# Substitutions in a minibinder directed at the thioesterase YigI

The target is YigI, a medium/long-chain acyl-CoA thioesterase from Bacteroidota. The sequence used may represent a single domain of the protein.

Target sequence: MLDPQISERINASFGRQKLMQFYGATIEHIGKGTITISVPPTDFLLRTSGIFHGGVIAAMADTAGGYAATTLSPEDISFLTIEFKINFLRQAKGEKLIAKATVLKGGATITVVQTDLFTLNNHQETQVATSLITLIKASR

Starting minibinder, 65 residues: SSEEEEFRRLIERIVEQARKNGDAEYGRNKAFQLSQQLEFAREMGSRELLRARIANARSILADLQ

Predicted complex (target, then binder):
């Protein structure tokens, strides 16, 4: 079970991220080693074709990855992404973009997170991207 | 503004519907997050952004029903 104090800290921190506020992103689920965040298809997040910009998809993946890592660490630990790779699998068209991050390995220094991204249409999720994110612990 | 009042009423409806669905925690978390989005839209002074957040709140409510 995730400590409620960790969940509360993450909700507060996420609310202070101006990029996520500008996106209109929300947290859908927080668990031990996992987080799900979503964003609505606001016009300025979309290409003229109506699909989410790749940069938006990447920002969601990276943000979810950082918070997933945070679920496993004591308060006052921040994580910095040192590299990530994303593969775009399908055009991201839908009623919502959803990023689901899961920690694969939480080491003393290096944390590796997988974030998969989906669009939602008629209650059905279609995977549109997958990413692997490497983070390090940093002092605040 | 009347749009801000509409948004607050949508948040209240989301909370109540989530409670009816047996997931009051979801409703409380959503209300917290959407309220922060309202404050951000006010800070930005953008009617376009506020209308986008209202549309999202309507979509959230529809998904709960």
């Amino acid at each position: 079970m995730l400590d409620p104090q960790i969940s509360e800290r993450i909700n507060a921190s996420f609310g202070r991220q101006k990029l996520m506020q500008f996106y209109g992103a929300t947290i859908e689920h927080i668990g031990k080693g996992t987080i799900t965040i979503s964003v609505p298809p606001t016009d300025f997040l979309l290409r003229t074709s109506g699909i989410f910009h790749g940069g938006v998809i990447a920002a969601m993946a990276d943000t979810a990855g950082g918070y997933a890592a945070t679920t496993l660490s004591p308060e006052d630990i921040s994580f910095l992404t040192i590299e990530f790779k994303i593969n775009f699998l399908r055009q991201a068209k839908g009623e919502k973009l959803i990023a689901k991050a899961t920690v694969l390995k939480g080491g003393a220094t290096i944390t590796v997170v997988q974030t998969d991204l989906f669009t939602l249409n008629n209650h059905q999720e279609t995977q549109v991207a997958t990413s692997l994110i490497t983070l390090i612990k940093a002092s605040r | 503004s009347s749009e801000e009042e509409e948004f607050r009423r949508l948040i209240e409806r989301i909370v109540e519907q989530a409670r009816k669905n047996g997931d009051a925690e979801y409703g409380r978390n959503k209300a917290f997050q959407l309220s922060q989005q309202l404050e951000f839209a006010r800070e930005m002074g953008s009617r376009e952004l506020l209308r986008a957040r209202i549309a999202n709140a309507r979509s959230i409510l529809a998904d709960l029903q």

The site on the target comprises helical residues between S7 and Y23, a loop at G24 and A25, a strand carrying T26, I27 and E28, and a neighbouring patch of P40, T42 and F44. The binder faces it with its second and third helices. All structures and binding outcomes described here are computed, not measured. Each mutant is made from and compared with the working design, the best design up to that point.

## N29S/Q36G

In the binder's second helix, N29 has no steady contact with the target, and Q36 only grazes target G15 and Q21. Against the starting design, predicted binding of N29S/Q36G is stronger.

S29 hydrogen-bonds to target N11, binder E25 gains a bond to target S7, and binder K30 now rests on target T26 and bonds to the I27 backbone. Smaller side chains may let the helix sit closer, although their contributions cannot be separated. Both substitutions enter the working design.

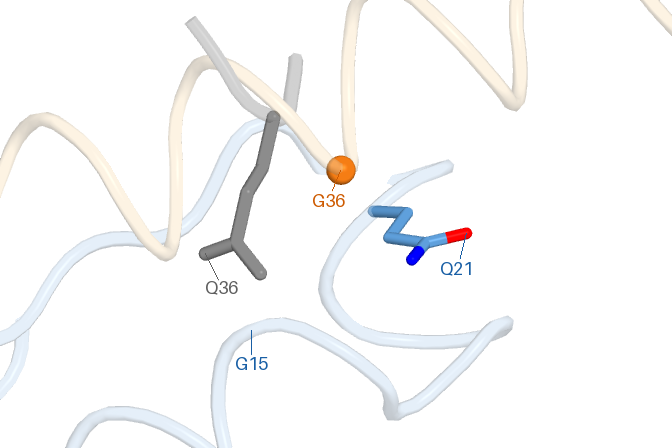
Q36G beside target G15 and Q21, with the old side chain in gray, the new residue in orange and target residues in blue. Here and below, any dashes link polar atoms that lie close in one sampled model; the description keeps to bonds found in a majority of the models.

## S29L/Q37H

Binder S29 bonds to target N11, while Q37, further along the second helix, lies against target Q21 and G24 and bonds to the G24 and A25 backbone. With S29L/Q37H, modelled target engagement is greatly reduced.

L29 scarcely reaches target N11, and H37 loses the bond to target G24. Binder E25, K30 and F32 also lose contacts, suggesting that the bulkier residues unseat the helix. The working design is unchanged.

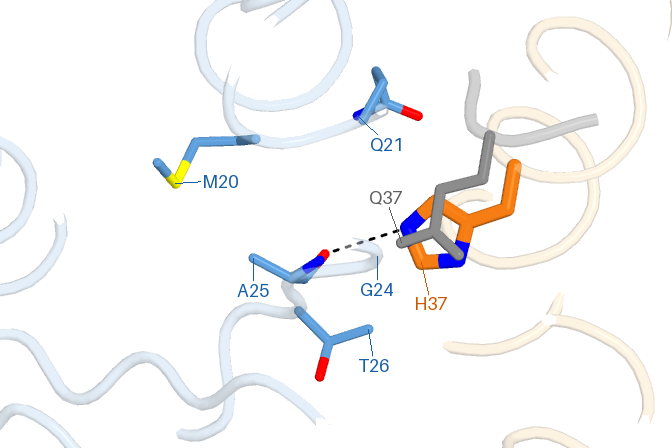
Q37H with target Q21, G24 and A25.

## F32Y/R53H

F32, in the second helix, covers target N11 and A12. R53, in the third, contacts target G24 and bonds to T42 and the F22 and Y23 backbone. The F32Y/R53H mutant is predicted to bind more avidly than the working design.

Y32 keeps the ring contacts and adds packing and a hydrogen bond with target E8. H53 trades the arginine's contacts for a bond to the target Q21 backbone, while binder L49 reaches target F22 and binder N56 bonds to the target G24 backbone. The gain could reflect the added hydroxyl, a better seated third helix, or both. The pair is carried forward.

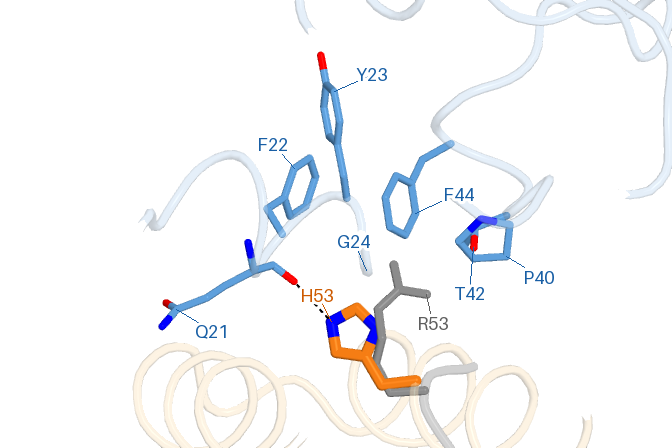
R53H with target Q21, F22, Y23, G24 and T42.

## F40S/D63Y

F40, in the second helix, lies across target K18, Q21 and F22, whereas D63, late in the third, just brushes target K96. The binder is changed by F40S/D63Y, and the predicted consequence is a large impairment of binding.

S40 retains only target Q21, and Y63 finds no steady partner. Binder M44 meets target F22, but binder N56 loses its backbone bond. The loss of a broad aromatic surface is a plausible cause, and neither substitution is kept.

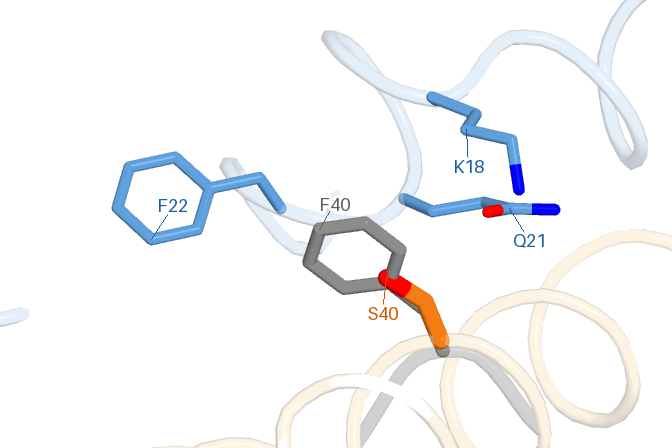
F40S with target K18, Q21 and F22.

## Q33N/N56E

Q33, in the second helix, bonds to the target N11 backbone and sits against F14, T26 and I27. N56, in the third, bonds to the target G24 backbone and touches P40. Q33N/N56E gives a far looser predicted binder than the working design.

N33 bonds to the target I27 backbone instead and no longer packs against that residue. E56 keeps target P40 but loses the G24 bond, as expected of a carboxylate that cannot donate hydrogen bonds. Either shorter reach or the new charge could be responsible.

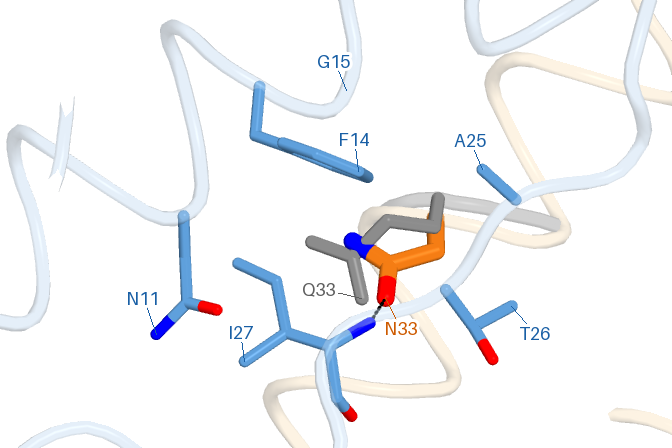
Q33N with target N11, F14, T26 and I27.

## G36Q/D63Y

The backbone of binder G36 bonds to target Q21, and binder D63 lies at the edge of contact with target K96. Relative to the working design, computed binding of G36Q/D63Y is much weaker.

Q36 only skims target G15 and Q21, and Y63 contacts target H123. Binder E25, S29 and K30 lose their respective bonds to target S7, N11 and I27. These are the bonds that appear with N29S/Q36G, which suggests that glutamine at position 36 holds the helix away.

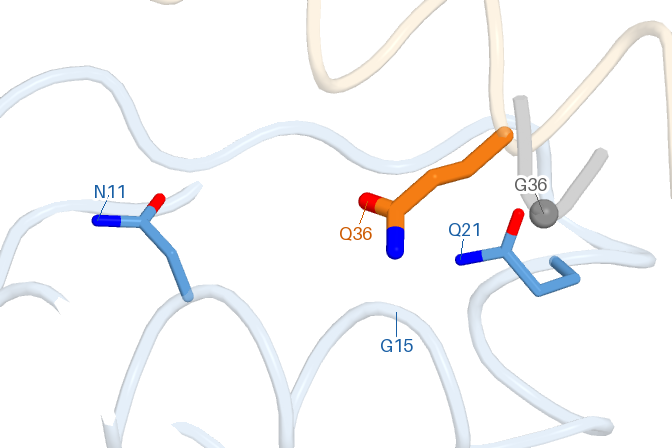
G36Q with target N11, G15 and Q21.

## S29N/N56R

Binder S29 bonds to target N11, and binder N56 engages target G24 and P40. The modelled effect of S29N/N56R is a sharp reduction in target engagement.

N29 still bonds to target N11. R56 gives up target G24 but bonds to T26 and S38 and forms a salt bridge with E28, while approaching the like charge of target K96. Binder K30 loses its packing against target T26, and the bond from binder Q33 moves from the backbone of target N11 to its side chain. Repulsion and these rearrangements may outweigh the added bonds.

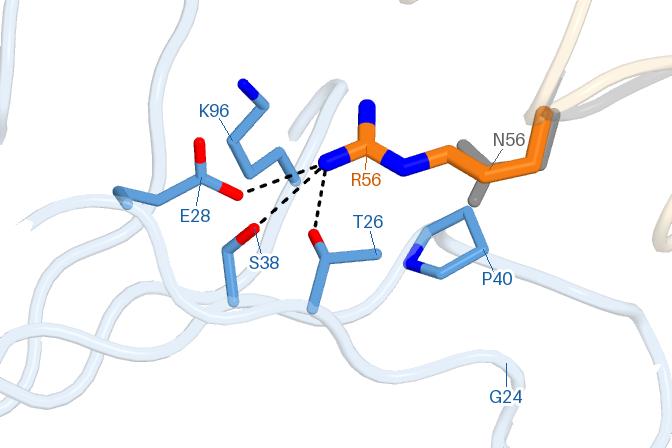
N56R with target T26, E28, S38 and K96.

## G36Q/H53R

Binder G36 and H53 both hydrogen-bond with target Q21, and these substitutions restore their starting identities. The G36Q/H53R mutant is expected to bind far less avidly than the working design.

R53 recovers contacts with target F22, G24 and T42, but Q36 makes only glancing contact. Binder E25 and S29 again lose their bonds, and K30 loses its packing. The recurrence points towards crowding at position 36, although arginine may contribute.

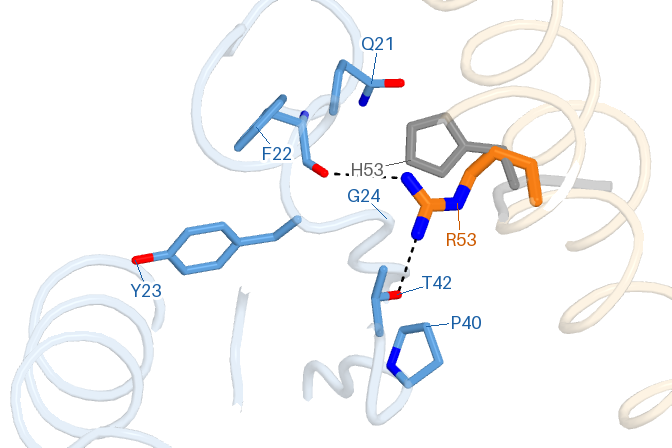
H53R with target Q21, F22, G24 and T42.

## Q37I/H53N

Binder Q37 lies against target Q21 and G24 and bonds to the A25 backbone, while binder H53 bonds to the target Q21 backbone. When the binder is changed by Q37I/H53N, severe impairment of predicted binding follows.

I37 preserves the packing but has no polar group, and N53 hardly reaches target G24. Binder L34 gains contact with target T26, while binder N56 loses its bond. The cost probably lies in the lost bonds to the target backbone.

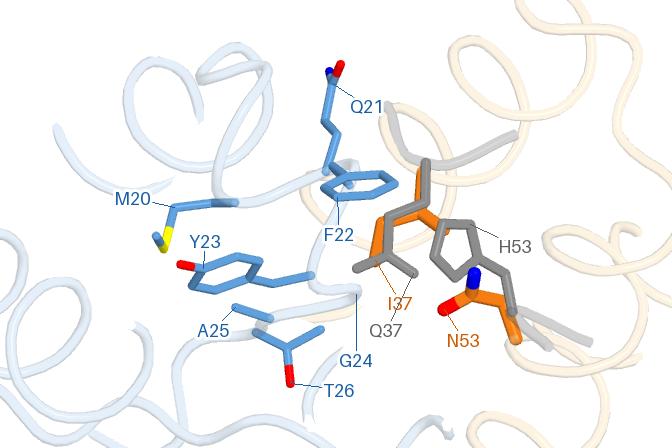
Q37I and H53N with target Q21, G24 and A25.

## E25Q/A52L

E25, early in the second helix, bonds to target S7, and A52, in the third, makes marginal contact with target T42. E25Q/A52L yields a binder predicted to be about as tight as the working design.

Q25 keeps the bond, so that contact appears not to need a charge. L52 packs against target T42 and F44, but binder N56 loses its bond to target G24, perhaps cancelling the benefit. The mutant is not adopted.

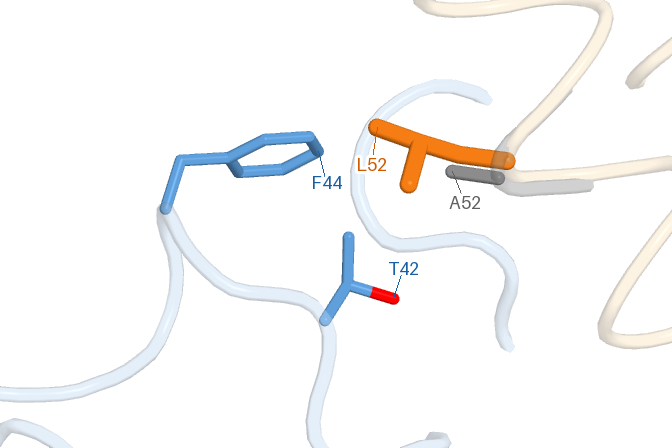
A52L with target T42 and F44.

## E25F/K30A

Binder E25 bonds to target S7. Binder K30 spans the target strand, with packing and a bond at T26, a bond to the I27 backbone and a salt bridge with E28. Compared with the working design, E25F/K30A shows much weaker predicted binding.

Neither new residue holds a steady contact, and binder N56 loses its bond. Alanine lacks the length and charge that suit lysine to the strand, a likely cost to which the loss of a polar group at position 25 may add.

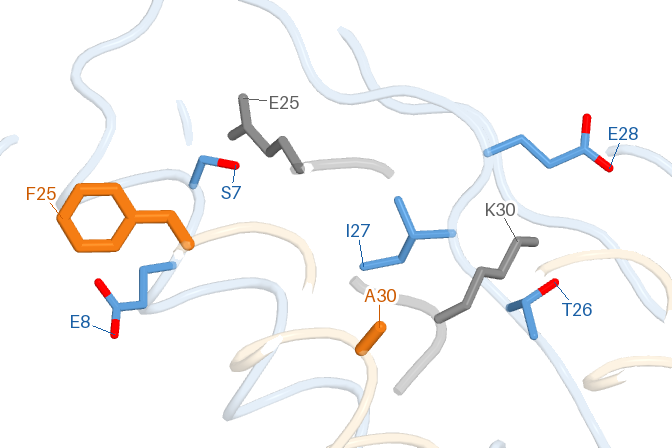
K30A and E25F with target S7, T26, I27 and E28.

## Q33Y/H53S

Binder Q33 fits among target N11, F14, T26 and I27, and binder H53 bonds to the target Q21 backbone. Under Q33Y/H53S, computed target engagement falls far below that of the working design.

The mutant cannot be placed reliably on the target, so contacts offer no explanation. Tyrosine may be too large for its position, or serine too short to replace histidine.

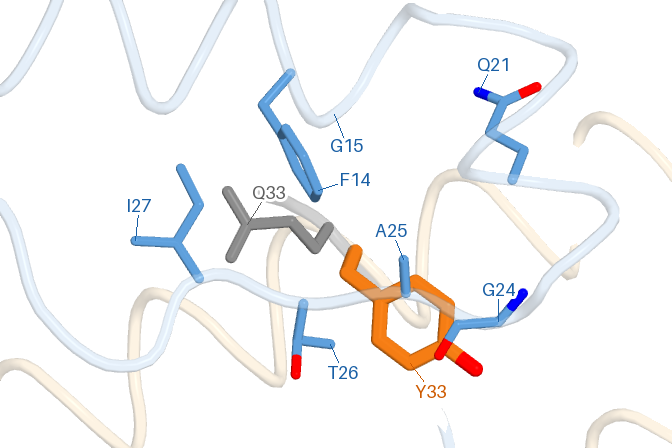
Q33Y with target F14, T26 and I27.

## E25S/G36T

Binder E25 bonds to target S7, and the binder backbone at G36 bonds to target Q21. The E25S/G36T mutant is predicted to bind much less avidly than the working design.

S25 has no stable partner. T36 contacts target G15 and Q21 and bonds to the G15 backbone, and binder D63 forms a salt bridge with target K96. However, binder Y32 loses target E8, and binder K30 loses target I27. Threonine may fit locally while displacing the helix, with the shortened residue 25 a possible further cost.

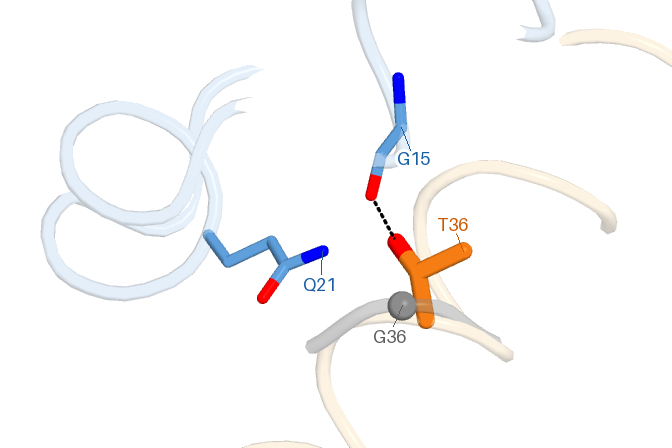
G36T with target G15 and Q21.

## K30L/Q37N

Binder K30 engages target T26, I27 and E28, and binder Q37 engages target Q21, G24 and A25. Changing the binder by K30L/Q37N leads to impaired binding in the prediction.

L30 retains only packing against target T26, and N37 only packing against target G24. Binder Q33 gains bonds to target N11 and the G15 backbone, apparently too little to offset the lost salt bridge and hydrogen bonds.

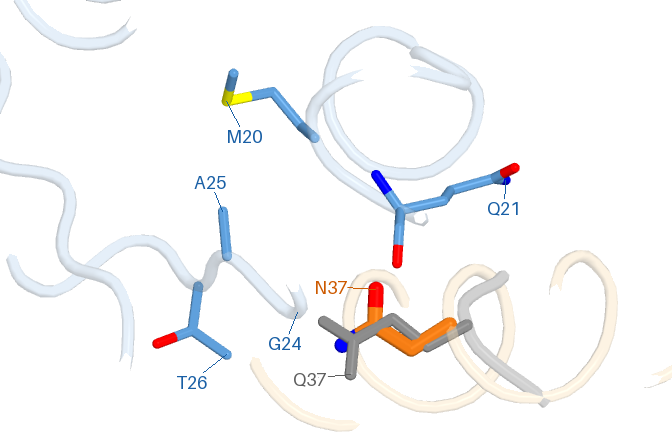
Q37N with target Q21, G24 and A25.

## Q33H/F40V

Binder Q33 contacts target N11, F14, T26 and I27, while binder F40 covers target K18, Q21 and F22. The binder resulting from Q33H/F40V is modelled as looser than the working design.

The contacts do not readily explain this. H33 adds bonds to target N11 and I27, V40 keeps the same partners, and binder Q37 and M44 gain contacts, although N56 loses its bond. Valine may simply bury less surface than phenylalanine.

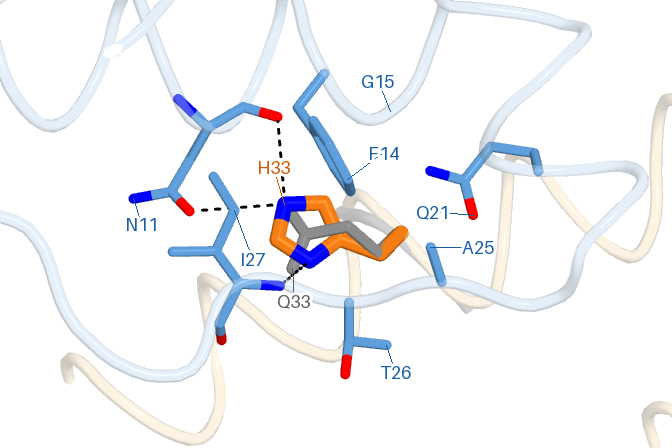
Q33H with target N11, F14, T26 and I27.

## Y32W/N56L

Binder Y32 bonds to target E8 and lies over E8, N11 and A12. Binder N56 bonds to the target G24 backbone beside P40. Against the working design, predicted binding of Y32W/N56L is far weaker.

No dependable bound arrangement emerges. The substitutions remove a hydroxyl and an amide that both bond to the target, and add bulk, but the cause remains conjectural.

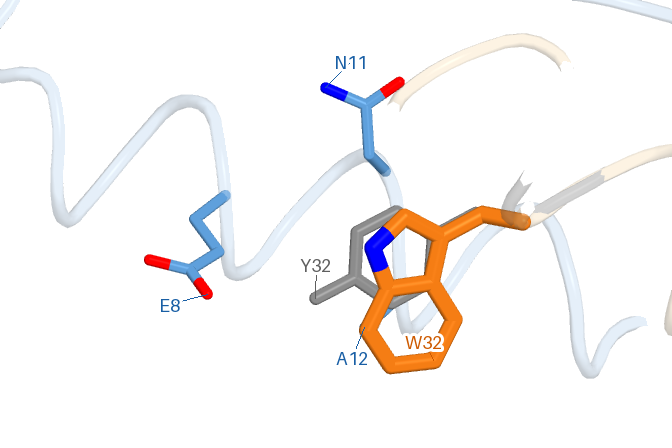
Y32W with target E8, N11 and A12.

## K30L/Q37L

Binder K30 bonds along the target strand, and binder Q37 bonds to the adjoining target loop at A25. K30L/Q37L greatly reduces predicted target engagement.

The position of the binder is too uncertain to assign contacts. K30L/Q37N shares the first substitution and suffers less, which suggests that, in this background, a polar amide suits position 37 better than leucine.

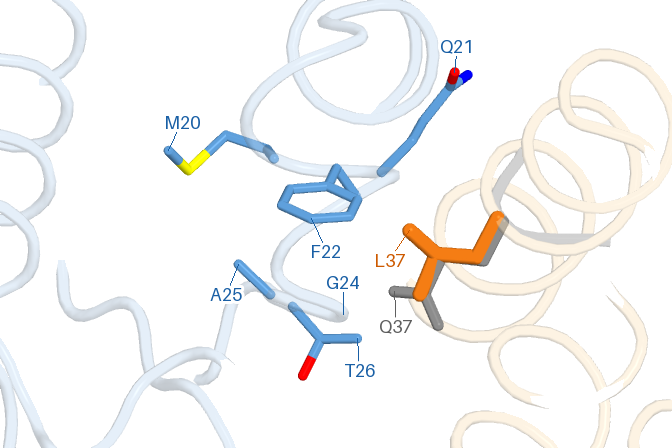
Q37L, laid onto the pose of the working design, with target Q21, G24 and A25.

## N29S/F32Y/Q36G/R53H and the preferences of the site

The best design overall carries N29S/F32Y/Q36G/R53H. It is predicted to bind far better than the starting design, and its interface is modelled with confidence.

Final sequence: SSEEEEFRRLIERIVEQARKNGDAEYGRSKAYQLSGQLEFAREMGSRELLRAHIANARSILADLQ

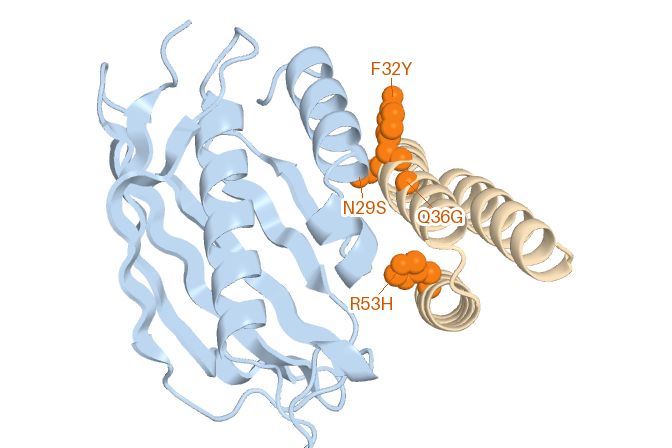
The whole final complex, with the target in pale blue, the binder in pale orange and side chains that differ from the start as orange spheres.

Because the substitutions come in pairs, preferences at single positions are inferences. The predictions favor a second helix that lies close to the target, with glycine at 36 and a small polar residue, serine, at 29. Longer polar side chains then reach their partners: lysine at 30 for the target strand and its acidic E28, and glutamines at 33 and 37 for the target backbone at N11 and A25. Aromatic residues supply packing, with tyrosine at 32 over target E8, N11 and A12, and phenylalanine at 40 over target K18, Q21 and F22. Either glutamate or glutamine at 25 reaches target S7, and binder E43 forms a salt bridge with target K18.

On the third helix, the favored design has leucine at 49 against target F22 and F44, with histidine at 53 and asparagine at 56 bonding to the target backbone. The predictions disfavor mutants that add bulk at 36, shrink the aromatic residue at 40, place a charge at 56, or replace the lysine at 30 or the glutamines at 33 and 37. New contacts appear to be of little value here when they disturb the hydrogen bonds already spread along the two helices.